The target is a transglutaminase-like enzyme from Paenibacillus.

Target sequence: MNYYQQLITGESKEYVVPVFRWIDKMKILAITLTALQAYKKKGARHLLHRLQGISPIRKIRFDNATQSLLFARNICVFAQMIINYKNPQAICLERASVICTALRSMGLPAQVIIGRKASANSASDYDFHAWVELDGSPVNDFFSNKTHFMEIERLPS

Starting binder sequence: MLSKEEKEDIYENVFKKEDEFLEKLKSSPKDDGEKIFKIYKDAMGPGALADMTLEEFRKYVKEN

Co-folded model of the target and the binder:
């Protein structure tokens, strides 16, 4: 039994997920490093406005949405290792922007979500968060809870 | 062209880290969701779960 899959999916069924091929990893490494540099030079909006126009490096066919979600999470882990290597202090906005670039480069129609929550503690405790979704499911965070944040932006729309 | 040092650095900090993550997941006890969560959280890095401050959001809004 694959408890990692079960924690992500909420299902007892085990899924056979396409392999994240070494050759694809090398391409995603280059793409992710370029995205990190572009973020540093031009900021988040530059990356986010380019998400719609990304041409995938190849087409991958999935049996179902759950399989694509699990594959997306494998890409996210690899991209996070690259981000942590280059900028371990990257905030959620940078991480989401770069990860979504990597996912869309693999042909997954991921989106960046920016949300806001009002803290009950004080007016100065307004918090924002940015994360990545695939088909409405978070892919770069186990513990992102949509009910904690009111969505204020979704890119691409 | 990447130098030998750059290739080794990428291996140590990206590919090896990914392999360590996958091994930790495989060796985790059954039904230990807290351990799996800790393995995942450690792999995601220090800033991954941090909220964005109002100042950081306002900077983003002002970007072209």
């Amino acid at each position: 039994m694959n408890y990692y899959q079960q924690l992500i999916t909420g299902e007892s069924k085990e899924y056979v997920v396409p392999v994240f091929r070494w050759i694809d990893k090398m391409k995603i490494l280059a793409i992710t490093l370029t995205a990190l540099q572009a973020y540093k030079k031009k900021g988040a909006r530059h990356l986010l406005h380019r998400l719609q126009g990304i041409s995938p490096i190849r087409k991958i066919r999935f049996d179902n949405a759950t399989q694509s979600l699990l594959f997306a999470r494998n890409i996210c882990v690899f991209a996070q290792m690259i981000i942590n290597y280059k900028n371990p202090q990257a905030i959620c906005l940078e991480r989401a922007s770069v990860i979504c670039t990597a996912l869309r480069s693999m042909g997954l129609p991921a989106q960046v979500i920016i949300g806001r929550k009002a803290s009950a503690n004080s007016a100065s405790d307004y918090d924002f968060h940015a994360w990545v979704e695939l088909d409405g499911s978070p892919v770069n965070d186990f513990f992102s809870n949509k009910t904690h944040f009111m969505e204020i932006e979704r890119l691409p729309s | 062209m990447l130098s030998k040092e750059e290739k080794e650095d990428i291996y140590e900090n990206v590919f090896k880290k990914e392999d360590e993550f996958l091994e930790k997941l495989k060796s985790s006890p059954k039904d230990d969701g807290e351990k799996i969560f800790k393995i995942y959280k450690d792999a995601m890095g220090p800033g991954a779960l941090a909220d964005m401050t109002l100042e950081e959001f306002r900077k983003y809004v002002k970007e072209n």

All structures and binding effects described here are computed, and only experiments could confirm them.

The first design, with leucine in place of the binder's Glu63, gives a large predicted loss in affinity. Glu63, near the binder's C-terminus, rests against the target's Gly43 and Arg45 and hydrogen-bonds to the backbone of Ala44 and Arg45. Leucine's side chain cannot form such bonds, which may explain the loss, although the variant cannot be placed reliably on the target.

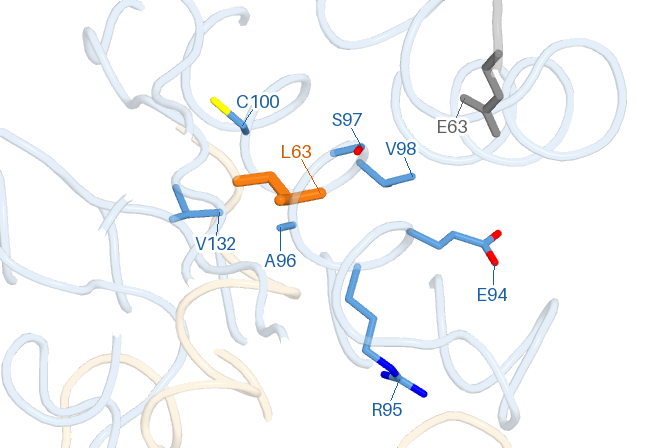
Leucine in place of Glu63, overlaid on the earlier pose near target residues Glu94 to Val98, with the old side chain gray, the new one orange and the target's residues blue. Throughout, dashed lines are the polar contacts of just the one model drawn; the text follows the consensus of the predictions, so the two can differ.

With leucine in place of Asn13, tyrosine in place of Val14 and leucine in place of Met52, the binder is predicted to fall far short of the best design so far, still the starting sequence. In the first helix, Asn13 touches the target's Tyr85, and Val14 sits among Phe78, Met81, Ile82 and Tyr85. The loop residue Met52 lies against the target's Leu93 and Phe128. Tyrosine may be too bulky for the valine's site, but the variant's pose is uncertain and no single swap can be blamed.

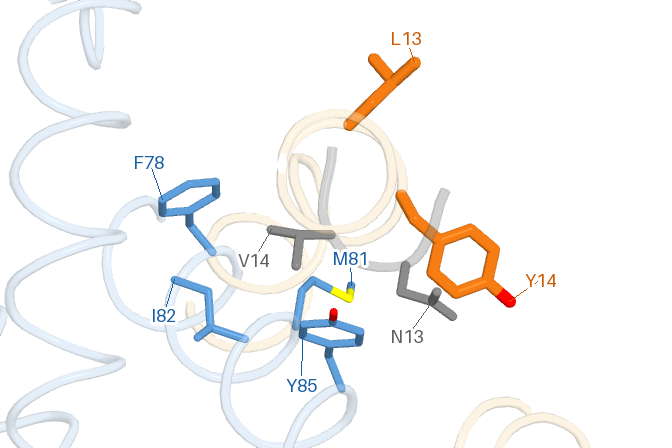
Tyrosine in place of Val14 and leucine in place of Asn13, overlaid on the earlier pose beside the target's Phe78, Met81, Ile82 and Tyr85.

The design with isoleucine in place of Glu56 ranks far lower for predicted binding. Glu56, in the third helix, leans on the target's Ile91. A hydrophobic partner might seem suitable, yet no dependable pose emerges. The contacts do not explain this, though a β-branched side chain could unsettle the helix.

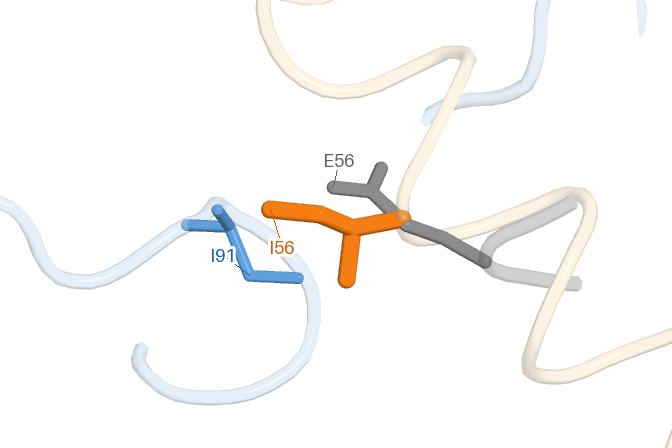
Isoleucine in place of Glu56, with the target's Ile91.

The binder carrying aspartate in place of Phe15, glutamine in place of Leu25 and leucine in place of Ala48 shows a large computed loss of affinity. Phe15 covers the target's Lys25, Leu29 and Phe78, while Leu25 touches Tyr4 and Ala48 touches Arg95. Putting a charge into a largely hydrophobic patch is plausibly costly, but the swaps come together and leave no trustworthy pose.

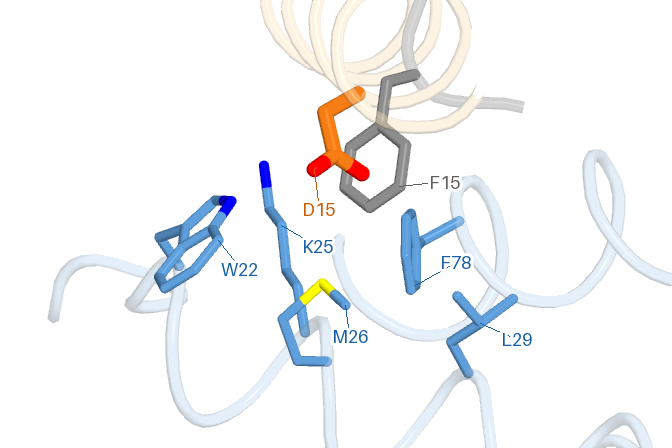
Aspartate in place of Phe15, overlaid on the earlier pose near the target's Trp22, Lys25, Met26, Leu29 and Phe78.

Phenylalanine in place of Tyr60 brings a large drop in predicted affinity. Tyr60, in the third helix, nestles among the target's Ala44, Arg45, Leu48, Leu93, Ile114 and Glu153, hydrogen-bonding to Glu153 and, through its backbone, to Arg45. Phenylalanine keeps much of the packing but loses both bonds and the contact with Ile114, and the binder's Glu63 loses part of its hold. The hydroxyl therefore seems to anchor this end of the binder.

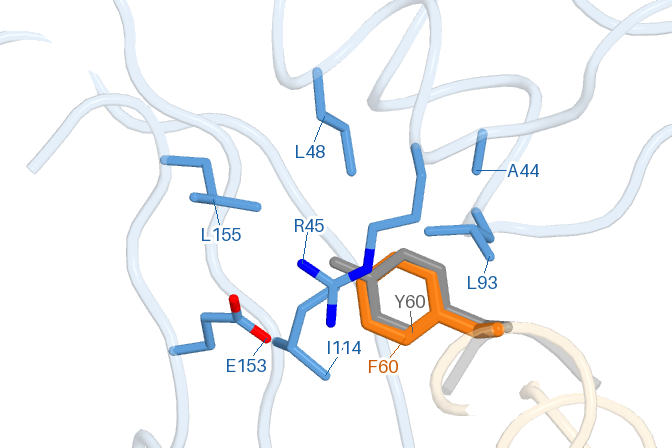
Phenylalanine in place of Tyr60, among the target's Ala44, Arg45, Leu48, Leu93, Ile114 and Glu153.

With isoleucine in place of Gly47, the binder is expected to roughly match the best design so far. This loop glycine only grazes the target around Pro88, Ile91 and Arg95, and isoleucine merely brushes Arg95. The added bulk apparently finds nothing to fill, and the starting sequence stays in use.

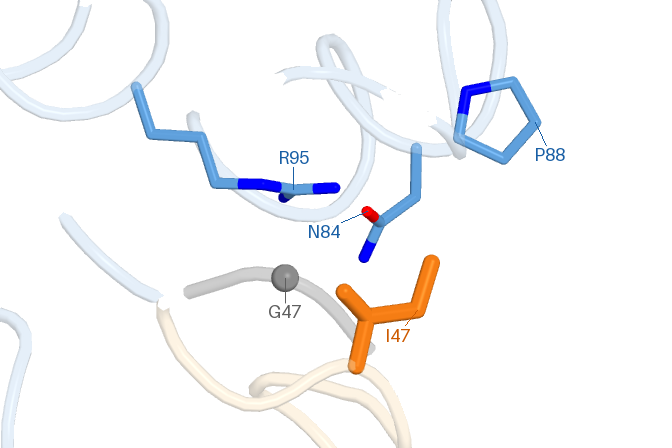
Isoleucine in place of Gly47, with the old binder overlaid on the new pose near the target's Asn84, Pro88 and Arg95.

Against the best design so far, the variant with leucine in place of Tyr40 ranks far lower for modelled binding. Tyr40, in the second helix, contacts the target's Tyr4 and Phe142 and hydrogen-bonds to the backbone of Asp141. Leucine touches Ile8 and Phe142, makes no such bond, and the binder sits differently. The ring and its hydroxyl may help set the binder's orientation.

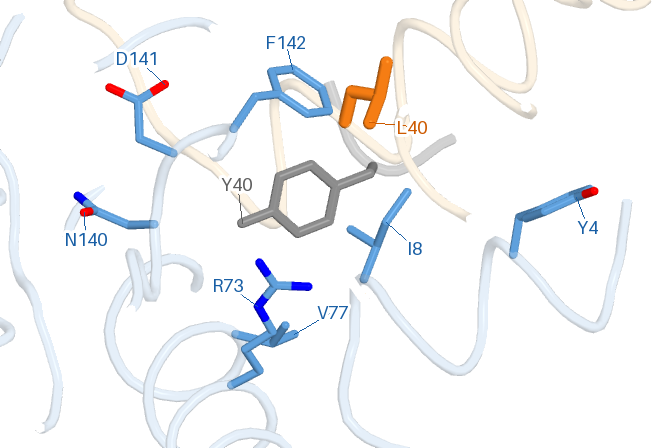
Leucine in place of Tyr40, near the target's Tyr4, Ile8, Asp141 and Phe142.

The binder carrying methionine in place of Phe57 shows a loss of predicted affinity. From the third helix, Phe57 spans the target's Ile114, Phe128 and Ile152, all on strands. Methionine reaches only Ile114 and Phe128, suggesting that a broad ring covers this hydrophobic surface better than a flexible chain.

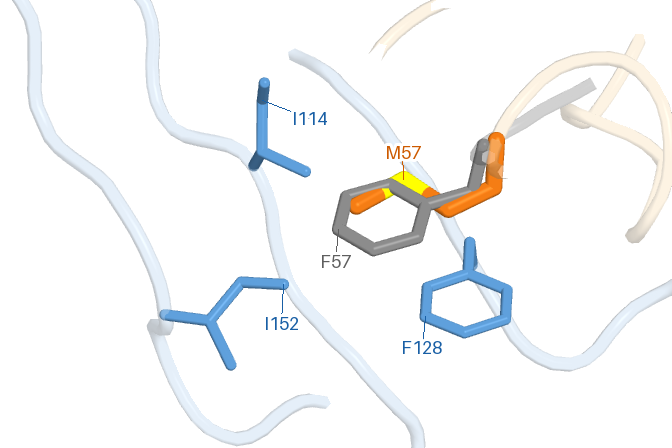
Methionine in place of Phe57, with the target's Ile114, Phe128 and Ile152.

Glutamine in place of Leu22 yields a computed gain in affinity. Leu22, in the first helix, has no lasting contact with the target, and glutamine only skims Asn74. Elsewhere, the binder's Met52 gains contact with Cys92, and Met44 trades a backbone hydrogen bond to Arg95 for one to Gln80. The benefit may be indirect, as these contacts do not clearly account for it. This becomes the best design so far.

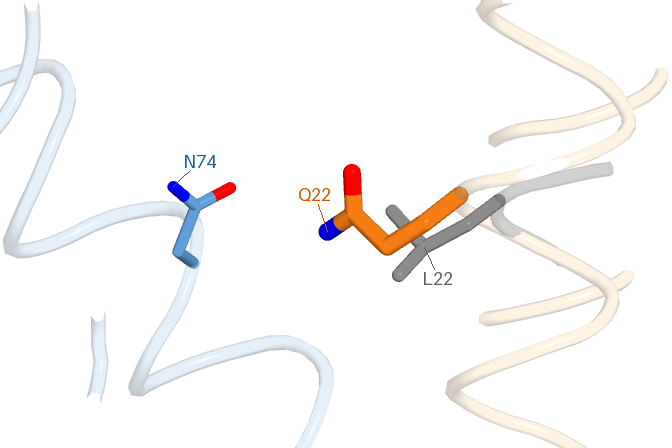
Glutamine in place of Leu22, near the target's Asn74.

With methionine in place of Glu63, the binder is predicted to underperform that design by a wide margin. Methionine makes no stable contact, giving up the hydrogen bonds to the backbone of the target's Ala44 and Arg45, and the binder's Tyr60 slips off Ala44. Together with the leucine result, this suggests that the site needs a good hydrogen-bond acceptor, probably helped by a negative charge near Arg45.

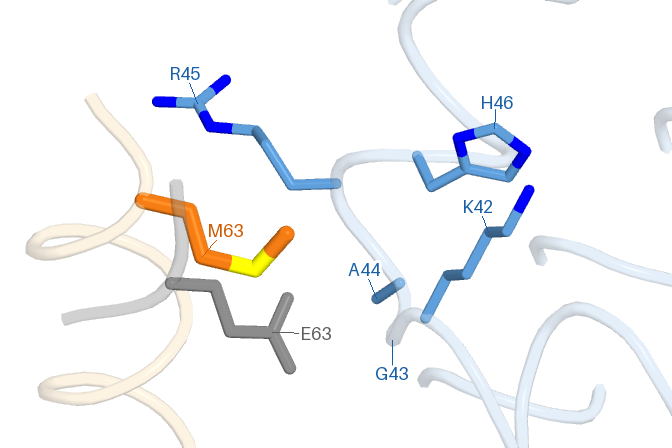
Methionine in place of Glu63, beside target residues Lys42 to His46.

The design with lysine in place of Ala50, proline in place of Asp51 and serine in place of Leu54 ranks higher for predicted binding. Ala50's backbone hydrogen bond to the target's His129 gives way to lysine lying against Tyr126. Asp51's salt bridge with Lys117 is exchanged for proline packing against His129 and Phe149. Serine, in the third helix, keeps the leucine's contact with Phe128 and adds a hydrogen bond to Asp127. The segment seems to fit the target's loop and strand more closely, with proline perhaps stiffening it, but the credit cannot be divided. All three swaps are carried forward.

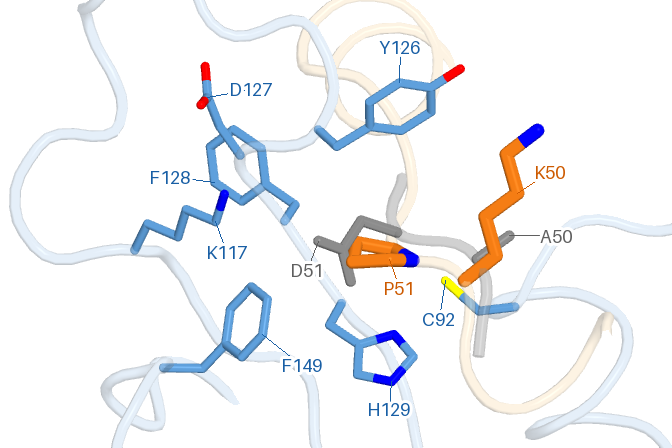
Proline in place of Asp51 and lysine in place of Ala50, near the target's Lys117, Tyr126, His129 and Phe149.

Compared with this new best design, the binder carrying phenylalanine in place of Glu18 shows a gain in modelled affinity. Glu18, in the first helix, forms a salt bridge with the target's Lys25 and touches Phe78 and Met81. Phenylalanine stays in contact with all three and also reaches Phe20, Asn74 and Val77. Filling this mostly hydrophobic site appears to be worth more than the charge pair, and the swap is kept.

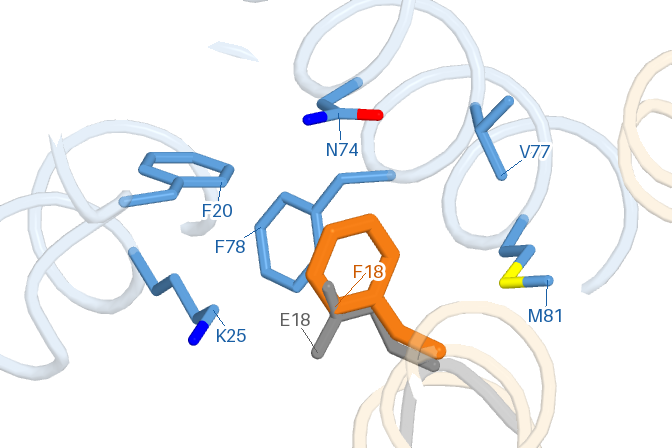
Phenylalanine in place of Glu18, among the target's Phe20, Lys25, Asn74, Val77, Phe78 and Met81.

Isoleucine in place of Phe37 leaves predicted affinity essentially unchanged. Both side chains extend from the second helix to the target's Ile8 and Phe142, so an aromatic ring seems unnecessary here. The best design so far retains Phe37.

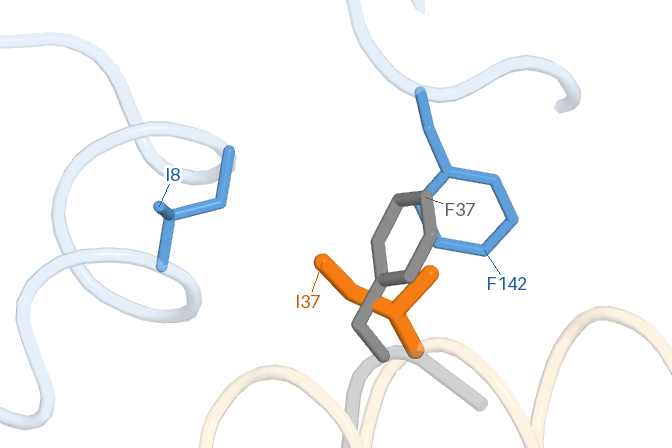
Isoleucine in place of Phe37, with the target's Ile8 and Phe142.

With glutamine in place of Val61, the binder is expected to bind about as well as the best design so far. Either residue, in the third helix, makes only glancing contact with the target's Arg45, which probably explains the tolerance. The swap is not adopted.

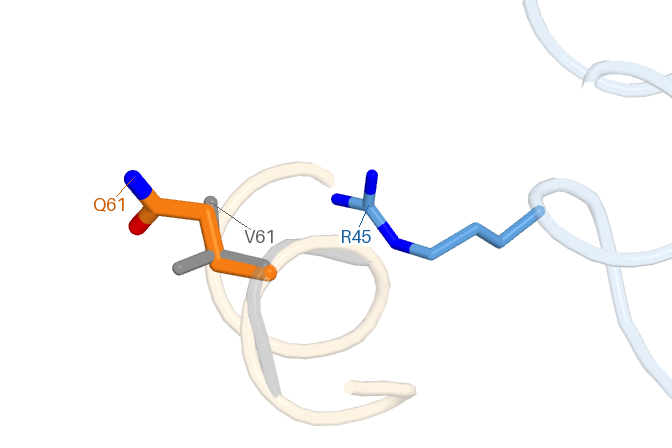
Glutamine in place of Val61, near the target's Arg45.

The variant with leucine in place of Phe37, methionine in place of Ser54 and glutamine in place of Tyr60 ranks lower for computed binding. Leucine keeps the target's Phe142 but loses Ile8. Methionine still touches Phe128 and bonds to Asp127, now through its backbone. Glutamine hydrogen-bonds to the target's Tyr39 and touches Ile91 and Leu93, abandoning the tyrosine's bonds to Arg45 and Glu153 and most of its pocket. That change is a likely contributor, given the earlier phenylalanine result at this position, but it is not isolated here.

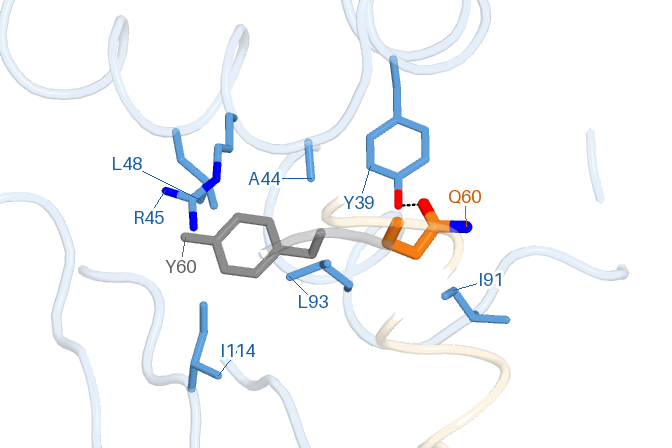
Glutamine in place of Tyr60, near the target's Tyr39, Arg45, Ile91 and Leu93.

The binder carrying methionine in place of Leu2 shows no appreciable change in predicted affinity. Neither residue, at the binder's N-terminus, engages the target consistently, and Leu2 stays.

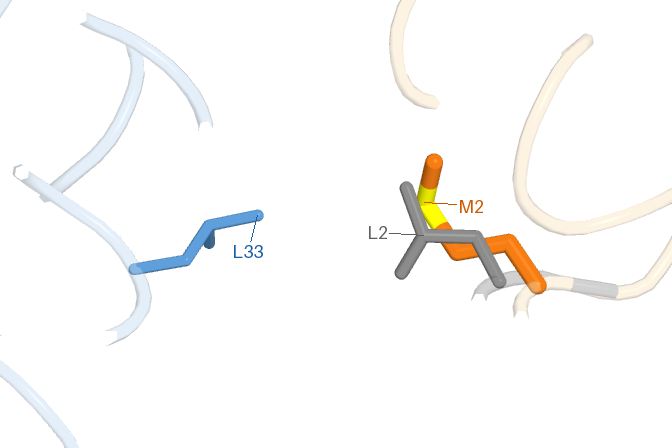
Methionine in place of Leu2, with the target's Leu33.

Asparagine in place of Glu56 gives about the same computed affinity as the best design so far. Asparagine preserves the contact with the target's Ile91, and the binder's Lys50 gains a hydrogen bond to Tyr126 without evident benefit. Set beside the isoleucine result in the starting sequence, this suggests that the position favors a polar residue but needs no charge. Glu56 is retained.

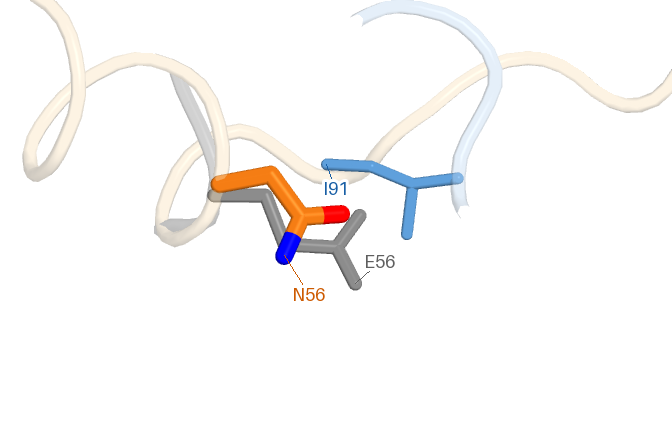
Asparagine in place of Glu56, with the target's Ile91.

The best design overall has phenylalanine in place of Glu18, glutamine in place of Leu22, lysine in place of Ala50, proline in place of Asp51 and serine in place of Leu54. It is predicted to bind far better than the starting binder, with a confidently modelled interface.

Final binder sequence: MLSKEEKEDIYENVFKKFDEFQEKLKSSPKDDGEKIFKIYKDAMGPGALKPMTSEEFRKYVKEN

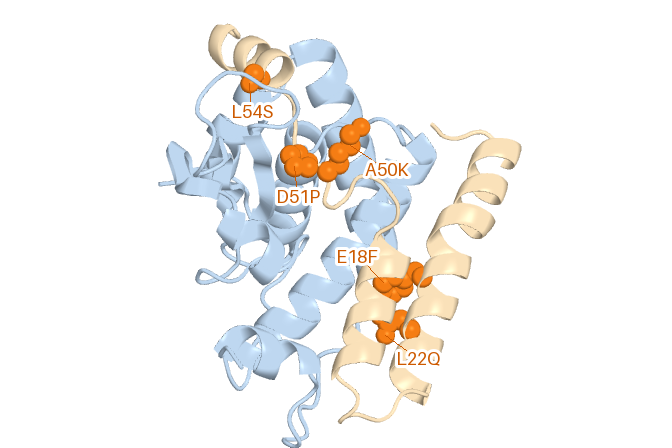
The final complex, with the target pale blue, the binder pale orange and the side chains that differ from the start as orange spheres.

The predictions favor a binder whose first helix lays hydrophobic side chains, Val14, Phe15 and especially Phe18, over the target's surface around Val77, Phe78 and Met81. In the second helix they favor tyrosine at position 40, which in the final model meets the target's Arg73, Asn74 and Val77, and either phenylalanine or isoleucine at position 37. The binder's Lys50, Pro51 and Ser54 are favored as a set, flanking Met52 along the target's Tyr126 to His129. Toward the C-terminus, the preferred residues are an aromatic Phe57 over the target's strands, Tyr60 with its hydroxyl available to Glu153, and Glu63 against the backbone of Ala44 and Arg45.

The predictions argue against removing the hydrogen-bonding groups at binder positions 40, 60 and 63, losing the ring at 57, or placing isoleucine at 56. Swaps at the peripheral positions 2, 47 and 61 make little predicted difference, although glutamine at 22 is favored despite hardly meeting the target.